# A nanobody against an anti-sigma-factor antagonist

Target, an anti-sigma-factor antagonist from Anaeromyxobacter: MLHLRLEHRNGALVVTPLAARLDAESAVELRTLIAGQAVGRRRVVVSLEHVATMDGSALAALISILKSMDPGAELRLARASPSVRALLARTRLDALFPTFDDEAAALGG

Starting nanobody: QVQLVESGGGLVQPGGSLRLSCVDSRSNSNYLVDNWYRQAPGKERELVAALYIDGTTKYADSVKGRFTISRDNAKNTVYLQMRDLKPEDTAVYYCNLIDISDLGEGPWGQGTQVTVSS

Here is the predicted structure of the unmutated complex.
């Protein structure tokens, strides 16, 4: 079971997965738990503070969440570790998900 | 060993069209993202278009409305349809396809040259 912290800040939904690994099983839970709550939001921030690793299924889940959001809405990432940032760059998902050092930066603008 | 073969480039007049193809010899068709890049002489390689596993597309601002990325899974081929070509589109075009189960940066092919004469 994937534990999440959900909070509403500055009109955005901030989601913080509390697991160190996001894999196929957690990807299903992540999509299920937050996809409906992302509907109608202009901005969702996913904080990767606790996340050490992600696999392709977890990345596909983030893409699926973004697709469920209204046109023009953004899914932003915060606090990605250096290894996760390298993964996002290698997969070119940093072009799809704007990435920020912390939640405050991701909520700005 | 993965082998990517880009083709479809050539010499074209401004305003012309070309369709680039990228054939991946792997039998796996489970890609997280299909990318087209280009590199002009003296410039860095830049992302031109991306097609994500869910069908979402992204384009560089300089090509929006003129280029279309697509995939034919039966042929394991990714296309870049280029219309209204301009001299600034002159570059070597490369594809890069990321498998969902192998997130390493895959190999780069030789690319295909597109030259838009003015």
């Amino acid at each position: 079971m994937l534990h999440l912290r959900l909070e509403h800040r500055n009109g955005a939904l901030v989601v913080t997965p509390l697991a160190a690994r996001l894999d196929a099983e957690s990807a299903v839970e992540l999509r299920t738990l937050i996809a409906g709550q992302a509907v109608g939001r202009r901005r969702v921030v996913v904080s990767l503070e606790h996340v050490a690793t992600m696999d392709g299924s977890a990345l596909a889940a983030l893409i699926s969440i973004l697709k469920s959001m209204d046109p023009g809405a953004e899914l932003r990432l915060a606090r990605a570790s250096p290894s996760v940032r390298a993964l996002l760059a290698r997969t070119r998902l940093d072009a799809l998900f704007p990435t920020f050092d912390d939640e405050a930066a991701a909520l700005g603008g | 060993q993965v082998q990517l073969v880009e083709s479809g480039g050539g010499l074209v007049q401004p305003g012309g069209s070309l369709r680039l193809s990228c054939v991946d010899s792997r039998s796996n068709s489970n890609y997280l993202v299909d990318n087209w890049y280009r590199q002009a002489p003296g410039k860095e390689r830049e992302l031109v278009a991306a097609l994500y596993i869910d069908g979402t597309t992204k384009y560089a601002d300089s090509v929006k409305g003129r280029f279309t990325i697509s995939r034919d899974n039966a042929k394991n081929t990714v296309y870049l349809q280029m219309r209204d070509l301009k001299p600034e589109d002159t570059a070597v075009y490369y594809c890069n396809l990321i498998d969902i189960s192998d997130l390493g940066e895959g190999p780069w092919g030789q690319g295909t040259q597109v030259t838009v004469s003015s």

The site was largely helical. One stretch of the target supplied G56, L59, A60, I63 and K67, with D55 in the preceding loop. Another supplied L87, R90, T91, L93 and L96, with R92 in a short loop.

Residues are numbered sequentially along each chain, without an antibody numbering scheme. All structures and binding effects were model predictions, and experiments might show something different. Each mutant was compared with the parent, the best design up to that point.

## CDR3 and the surface around target G56

Mutant 1 combined Y52->F, I100->L and L103->V, and was predicted to bind far worse. In the parent, binder L103 lay against target D55, G56, L87 and T91, and its backbone hydrogen-bonded to target R90. Binder I100 also covered target G56, while binder Y52 met target I63, L93 and L96 and hydrogen-bonded to the target's R92 backbone. The mutant could not be placed reliably. Glycine leaves room for close approach, so reshaping both side chains over it may have spoiled the fit.

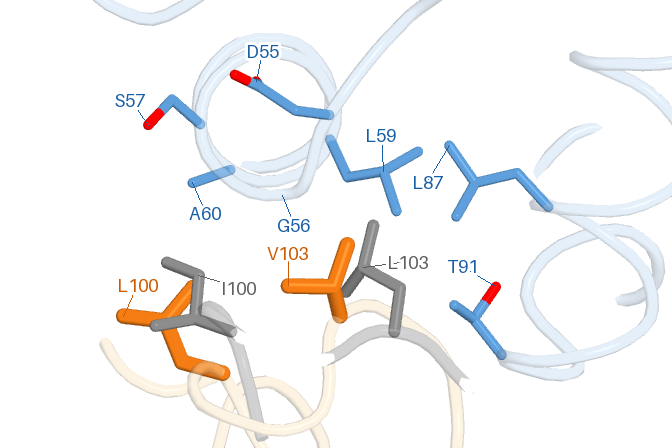
Binder L103->V and I100->L near target D55, G56, L87 and T91, with old side chains gray, new ones orange and target residues blue. Throughout, dashed lines are the polar contacts of just the one model drawn; the text goes by what most predictions agree on, which may be fewer bonds.

Mutant 2, with V33->F, G55->N and L103->Y, ranked far lower. Binder V33 had touched target T91, whereas binder G55 had no lasting contact. No dependable complex emerged. Two new aromatic rings near target T91 might have crowded it, though the asparagine could also have disturbed CDR2.

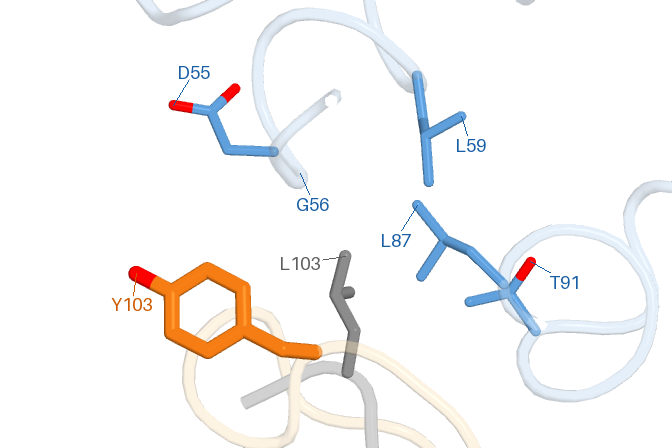
Binder L103->Y overlaid on the parent's pose, with target D55, G56, L59, L87 and T91.

For mutant 3, G55->Y with L103->W, the predicted effect was strongly negative. Its position on the target was uncertain. Tryptophan may have been too bulky to reproduce binder L103's contacts, and replacing the binder's glycine may have restricted the CDR2 backbone.

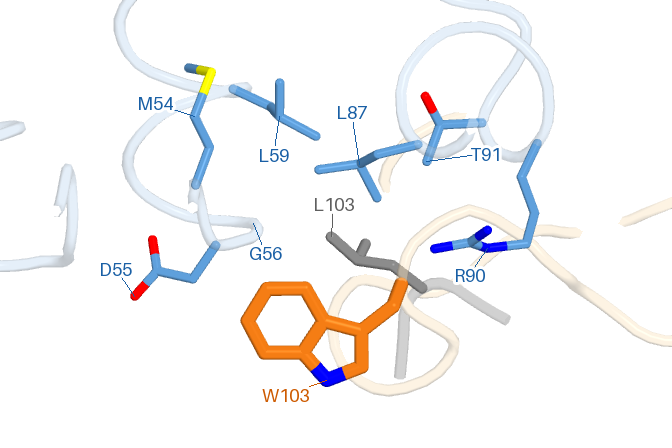
Binder L103->W overlaid on the parent's pose, with target M54, D55, G56, L87 and R90.

Mutant 4 carried D54->Q and L103->K and was a much poorer predicted binder. Binder D54 had rested against target I63 and K67, with a backbone hydrogen bond to the latter. The mutant had no reliable pose. It removed a negative charge beside a target lysine and put a positive one near target L87 and R90, either of which could have been costly.

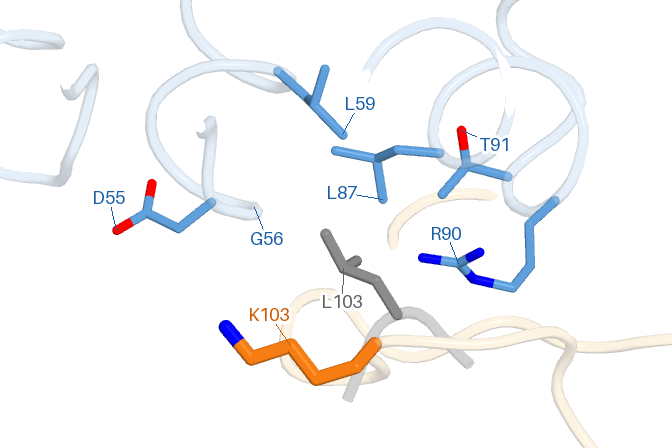
Binder L103->K overlaid on the parent's pose, with target D55, G56, L87 and R90.

With L32->V, Y52->V and L103->Q in mutant 5, predicted binding was greatly reduced. Binder L32 had bridged target L59, A60 and T91. The model could not settle on a complex, plausibly because two shorter side chains and a more polar one withdrew hydrophobic cover from much of the site.

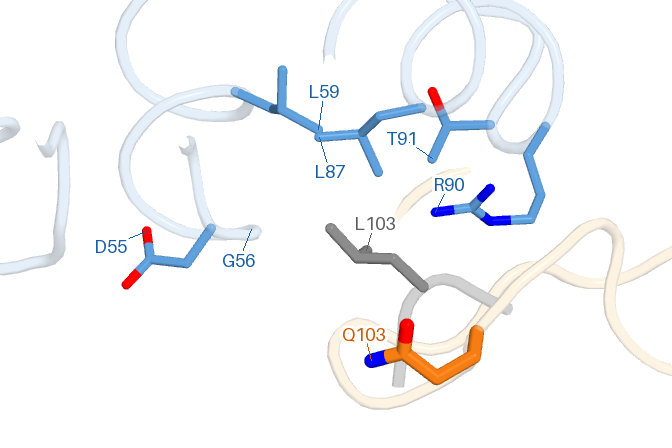
Binder L103->Q overlaid on the parent's pose, with target D55, G56, L87 and T91.

Mutant 6 paired D54->E with L103->E and ranked lower. Again the binding mode was unresolved. The change at binder position 54 preserved the charge near target K67, while that at 103 put a carboxylate where leucine had covered target L87. The latter was the more drastic chemically, but the two were not separated.

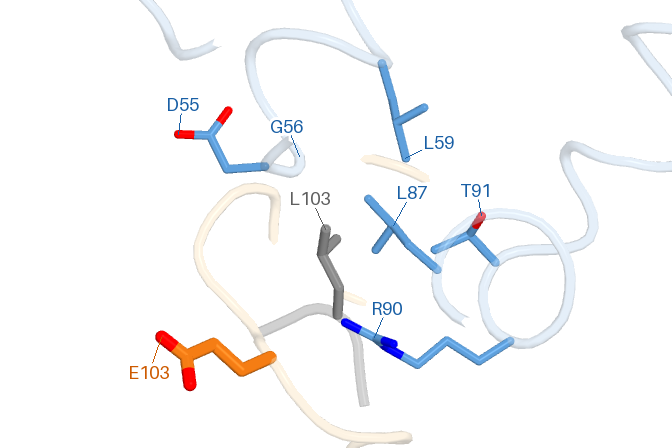
Binder L103->E with target D55, G56, L87, R90 and T91.

## CDR2, target I63 and the neighboring contacts

In mutant 7, Y52->F and G104->S left predicted binding essentially unchanged. Binder F52 lost the hydrogen bond to the target's R92 backbone, but its ring kept target I63, L93 and L96 and also touched R92. Binder S104 only grazed target R90, as glycine had. The ring therefore seemed more important than the hydroxyl, which pointed toward the CDR3 changes as the trouble in mutant 1. Neither change was kept.

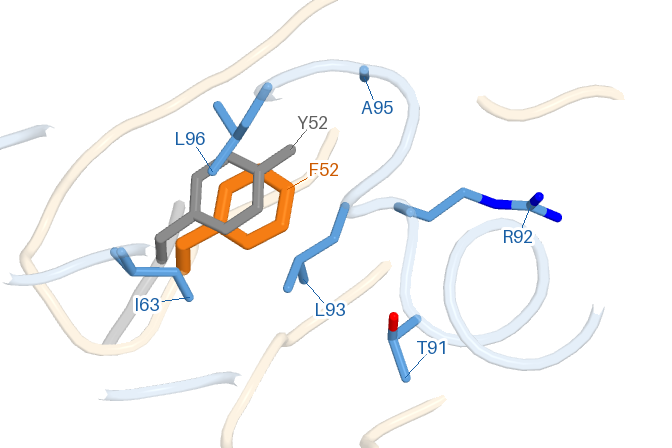
Binder Y52->F with target I63, R92, L93 and L96.

Mutant 8, with Y52->E and T56->K, was predicted to bind far worse. Binder T56 had only brushed target K67 and L96, and the mutant gave no trustworthy pose. Glutamate was probably a poor substitute for a ring among hydrophobic residues, and the new lysine may have been repelled by target K67.

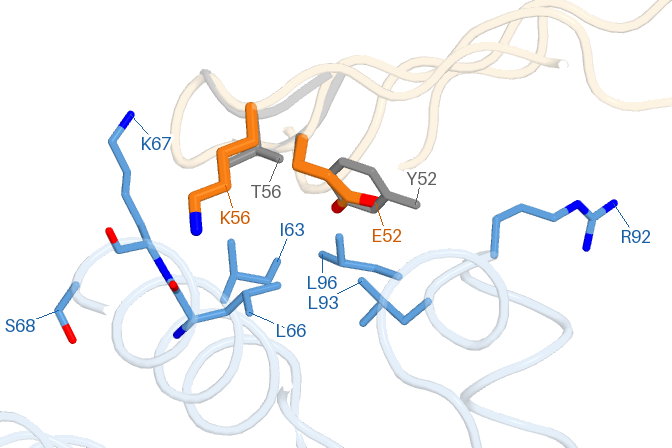
Binder Y52->E and T56->K overlaid on the parent's pose, with target I63, K67, L93 and L96.

Mutant 9, with D54->E, E105->P and G106->S, was a better predicted binder. Binder E54 touched target I63 and S64, giving up aspartate's contact and backbone hydrogen bond with target K67. Binder P105 stayed against target R90, binder S106 had no persistent contact, and binder Y37 lost its hydrogen bond to target R92. These contacts did not explain the gain, although proline may have stiffened CDR3. All three changes entered the new parent. The tolerance of E54 here also made L103->E the likelier liability in mutant 6.

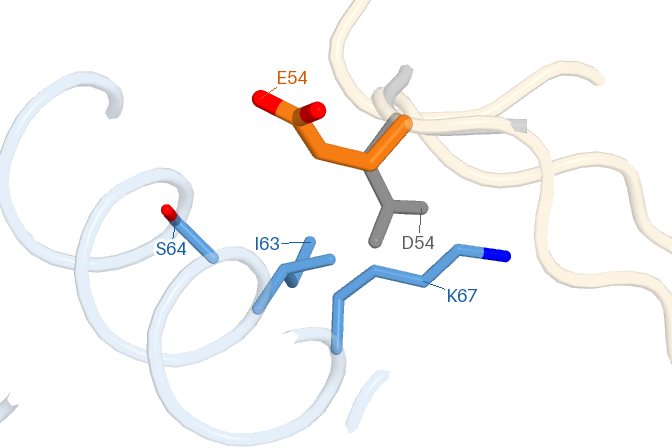
Binder D54->E with target I63, S64 and K67.

For mutant 10, V33->T with T56->V, the predicted effect was positive. Binder T33 replaced a nonpolar contact with a hydrogen bond to the target's T91 backbone. Binder V56 went from threonine's marginal contact to resting on target I63, K67 and L96. Valine and threonine have nearly the same shape, so the pair seemed to match polarity to its surroundings: a hydroxyl beside exposed backbone, a methyl beside hydrocarbon. Both were carried forward, their separate contributions unknown.

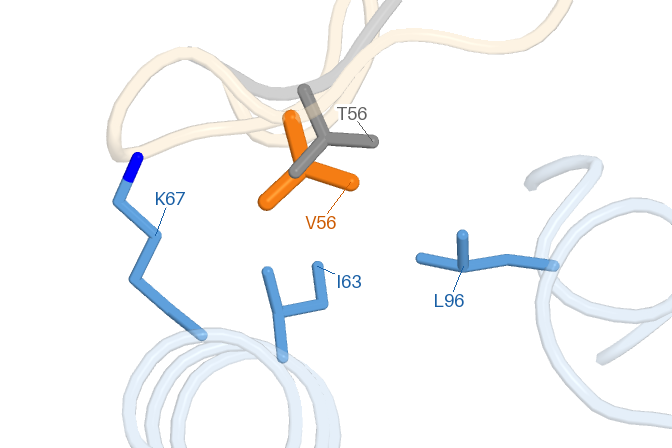
Binder T56->V with target I63, K67 and L96.

## CDR1 and CDR3 around target R90 and T91

Mutant 11 carried L103->Q and G104->Q, and its predicted binding was reduced. Binder Q103 retained the parent's contacts with target D55, G56 and L87 and the backbone hydrogen bond to target R90. Binder Q104, like glycine, scarcely reached that arginine. The contacts thus gave no explanation. Burying a polar amide or losing glycine's flexibility were both possible costs.

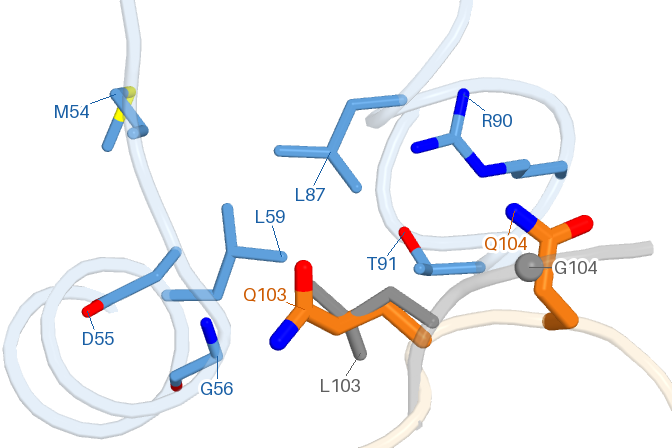
Binder L103->Q and G104->Q with target D55, G56, L87 and R90.

Mutant 12, with L32->V and L103->R, ranked far lower. The parent's leucines had covered target L59, A60 and T91 on one side and target D55, G56 and L87 on the other. The mutant had no well-defined placement. Valine may have been too short, and arginine too long and charged, for these surfaces.

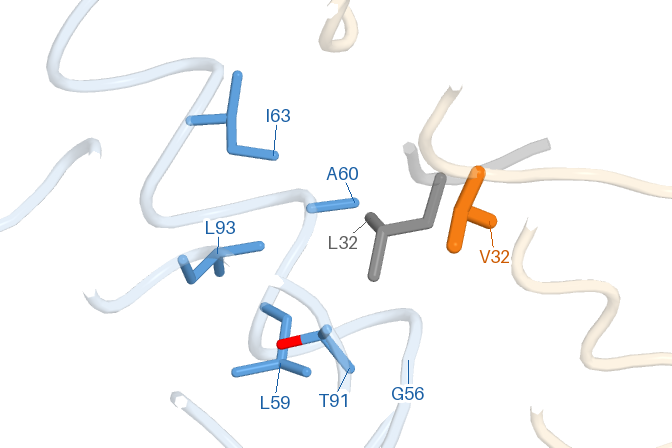
Binder L32->V overlaid on the parent's pose, with target L59, A60 and T91.

Mutant 13 combined I98->L and L103->Y and was a far poorer predicted binder. Binder L98 still touched target T91, and binder Y103 kept leucine's partners and backbone hydrogen bond. Binder Y37 regained its hydrogen bond to target R92, while binder K58 lost a contact it had by then formed with target A95. Such small shifts did not account for the drop. Touching the same residues evidently did not guarantee an equally good modelled fit.

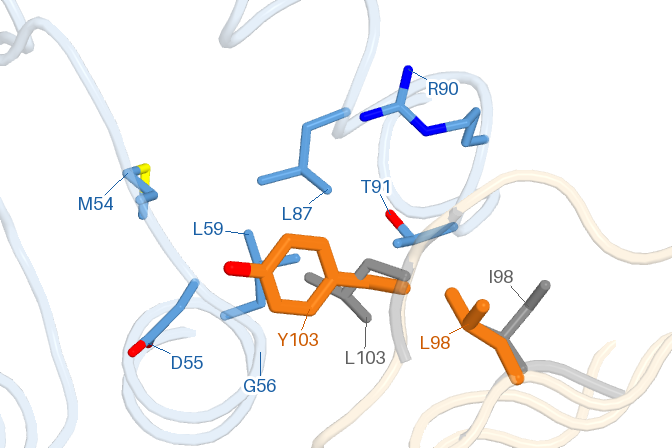
Binder L103->Y and I98->L with target D55, G56, L87, R90 and T91.

## The target's R92 loop and its flanking helices

With N35->H, Y52->R and E54->N in mutant 14, the predicted effect was strongly negative. In the parent, binder N35 and Y52 both touched target R92, and binder E54 now hydrogen-bonded to target S64 and, through its backbone, to target K67. The mutant could not be positioned with confidence. Arginine in place of the ring put a positive charge near target R92 and a hydrophobic patch, a plausible problem, though the other changes may have contributed.

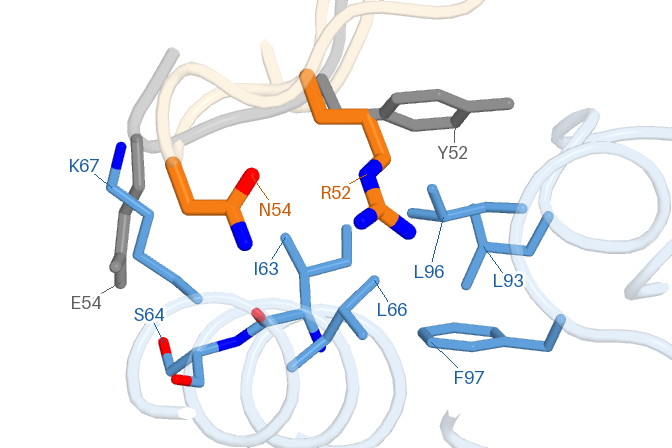
Binder Y52->R and E54->N overlaid on the parent's pose, with target I63, S64, K67, L93 and L96.

Mutant 15 carried K58->Y and I98->V, and predicted binding was improved. Binder Y58 touched target A95 and binder V98 touched target T91, just as their predecessors had, so the contacts left the gain unexplained. A ring may have covered alanine better than a flexible lysine, and valine kept isoleucine's beta branch with less bulk. This mutant became the parent.

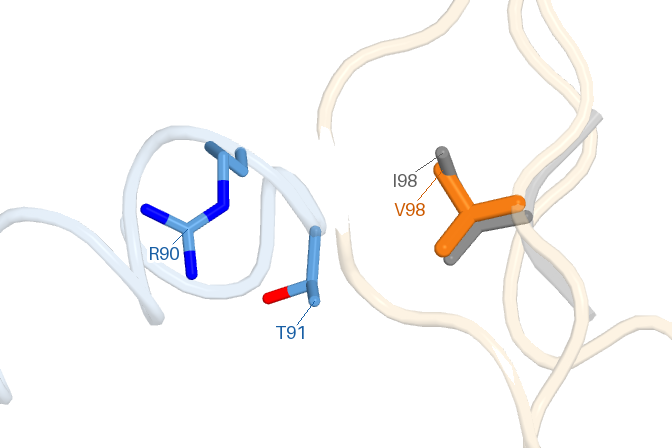
Binder I98->V with target R90 and T91.

Mutant 16, with T33->I, V98->K and L103->F, was predicted to bind much worse. Binder I33 touched target T91 but could not keep threonine's hydrogen bond, and binder K98 lost steady contact altogether. Binder F103 kept target G56, L87 and T91 and reached target L59, but lost target D55 and the backbone hydrogen bond to target R90. Binder L32 also left target T91, and binder N35 and Y37 left target R92. Together, the changes appeared to loosen this whole region.

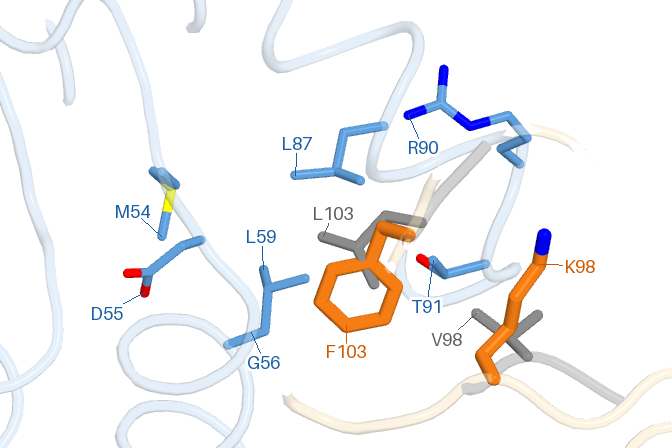
Binder L103->F and V98->K with target G56, L59, L87, R90 and T91.

## What this target wants from a binder

Mutant 15 was the best design overall. It carried V33->T, D54->E, T56->V, K58->Y, I98->V, E105->P and G106->S, had a confidently modelled interface, and ranked far higher than the start.

Final nanobody: QVQLVESGGGLVQPGGSLRLSCVDSRSNSNYLTDNWYRQAPGKERELVAALYIEGVTYYADSVKGRFTISRDNAKNTVYLQMRDLKPEDTAVYYCNLVDISDLGPSPWGQGTQVTVSS

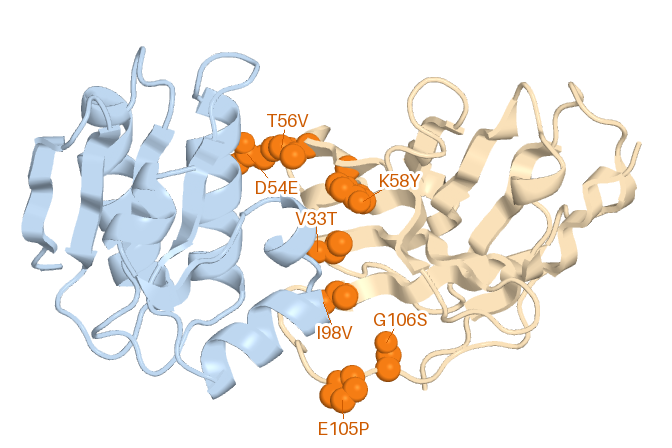
The final complex, with the target pale blue, the binder pale orange and side chains that differ from the start as orange spheres.

The predictions favored two hydrophobic anchors. Binder L103 covered target G56, L87 and T91 while its backbone bonded to target R90. Every mutant replacing it ranked lower, although none changed it alone. Binder position 52 suited an aromatic ring against target I63, L93 and L96, with the hydroxyl apparently optional. Binder L32 and I100 added aliphatic cover over target L59, A60 and G56, and binder N35, Y37 and L47 met target R92.

Around these, the favored combinations placed threonine at binder 33 for the target's T91 backbone, and glutamate at binder 54 near target S64 and K67. They had valine at binder 56 and 98, tyrosine at binder 58 over target A95, and proline at binder 105 beside target R90.

Since changes always came in groups, the cautions remain inferences. The predictions argued against smaller, aromatic, polar or charged replacements for binder L103, against losing the ring at binder 52, against shortening binder L32, and against lysine at binder 56 or 98.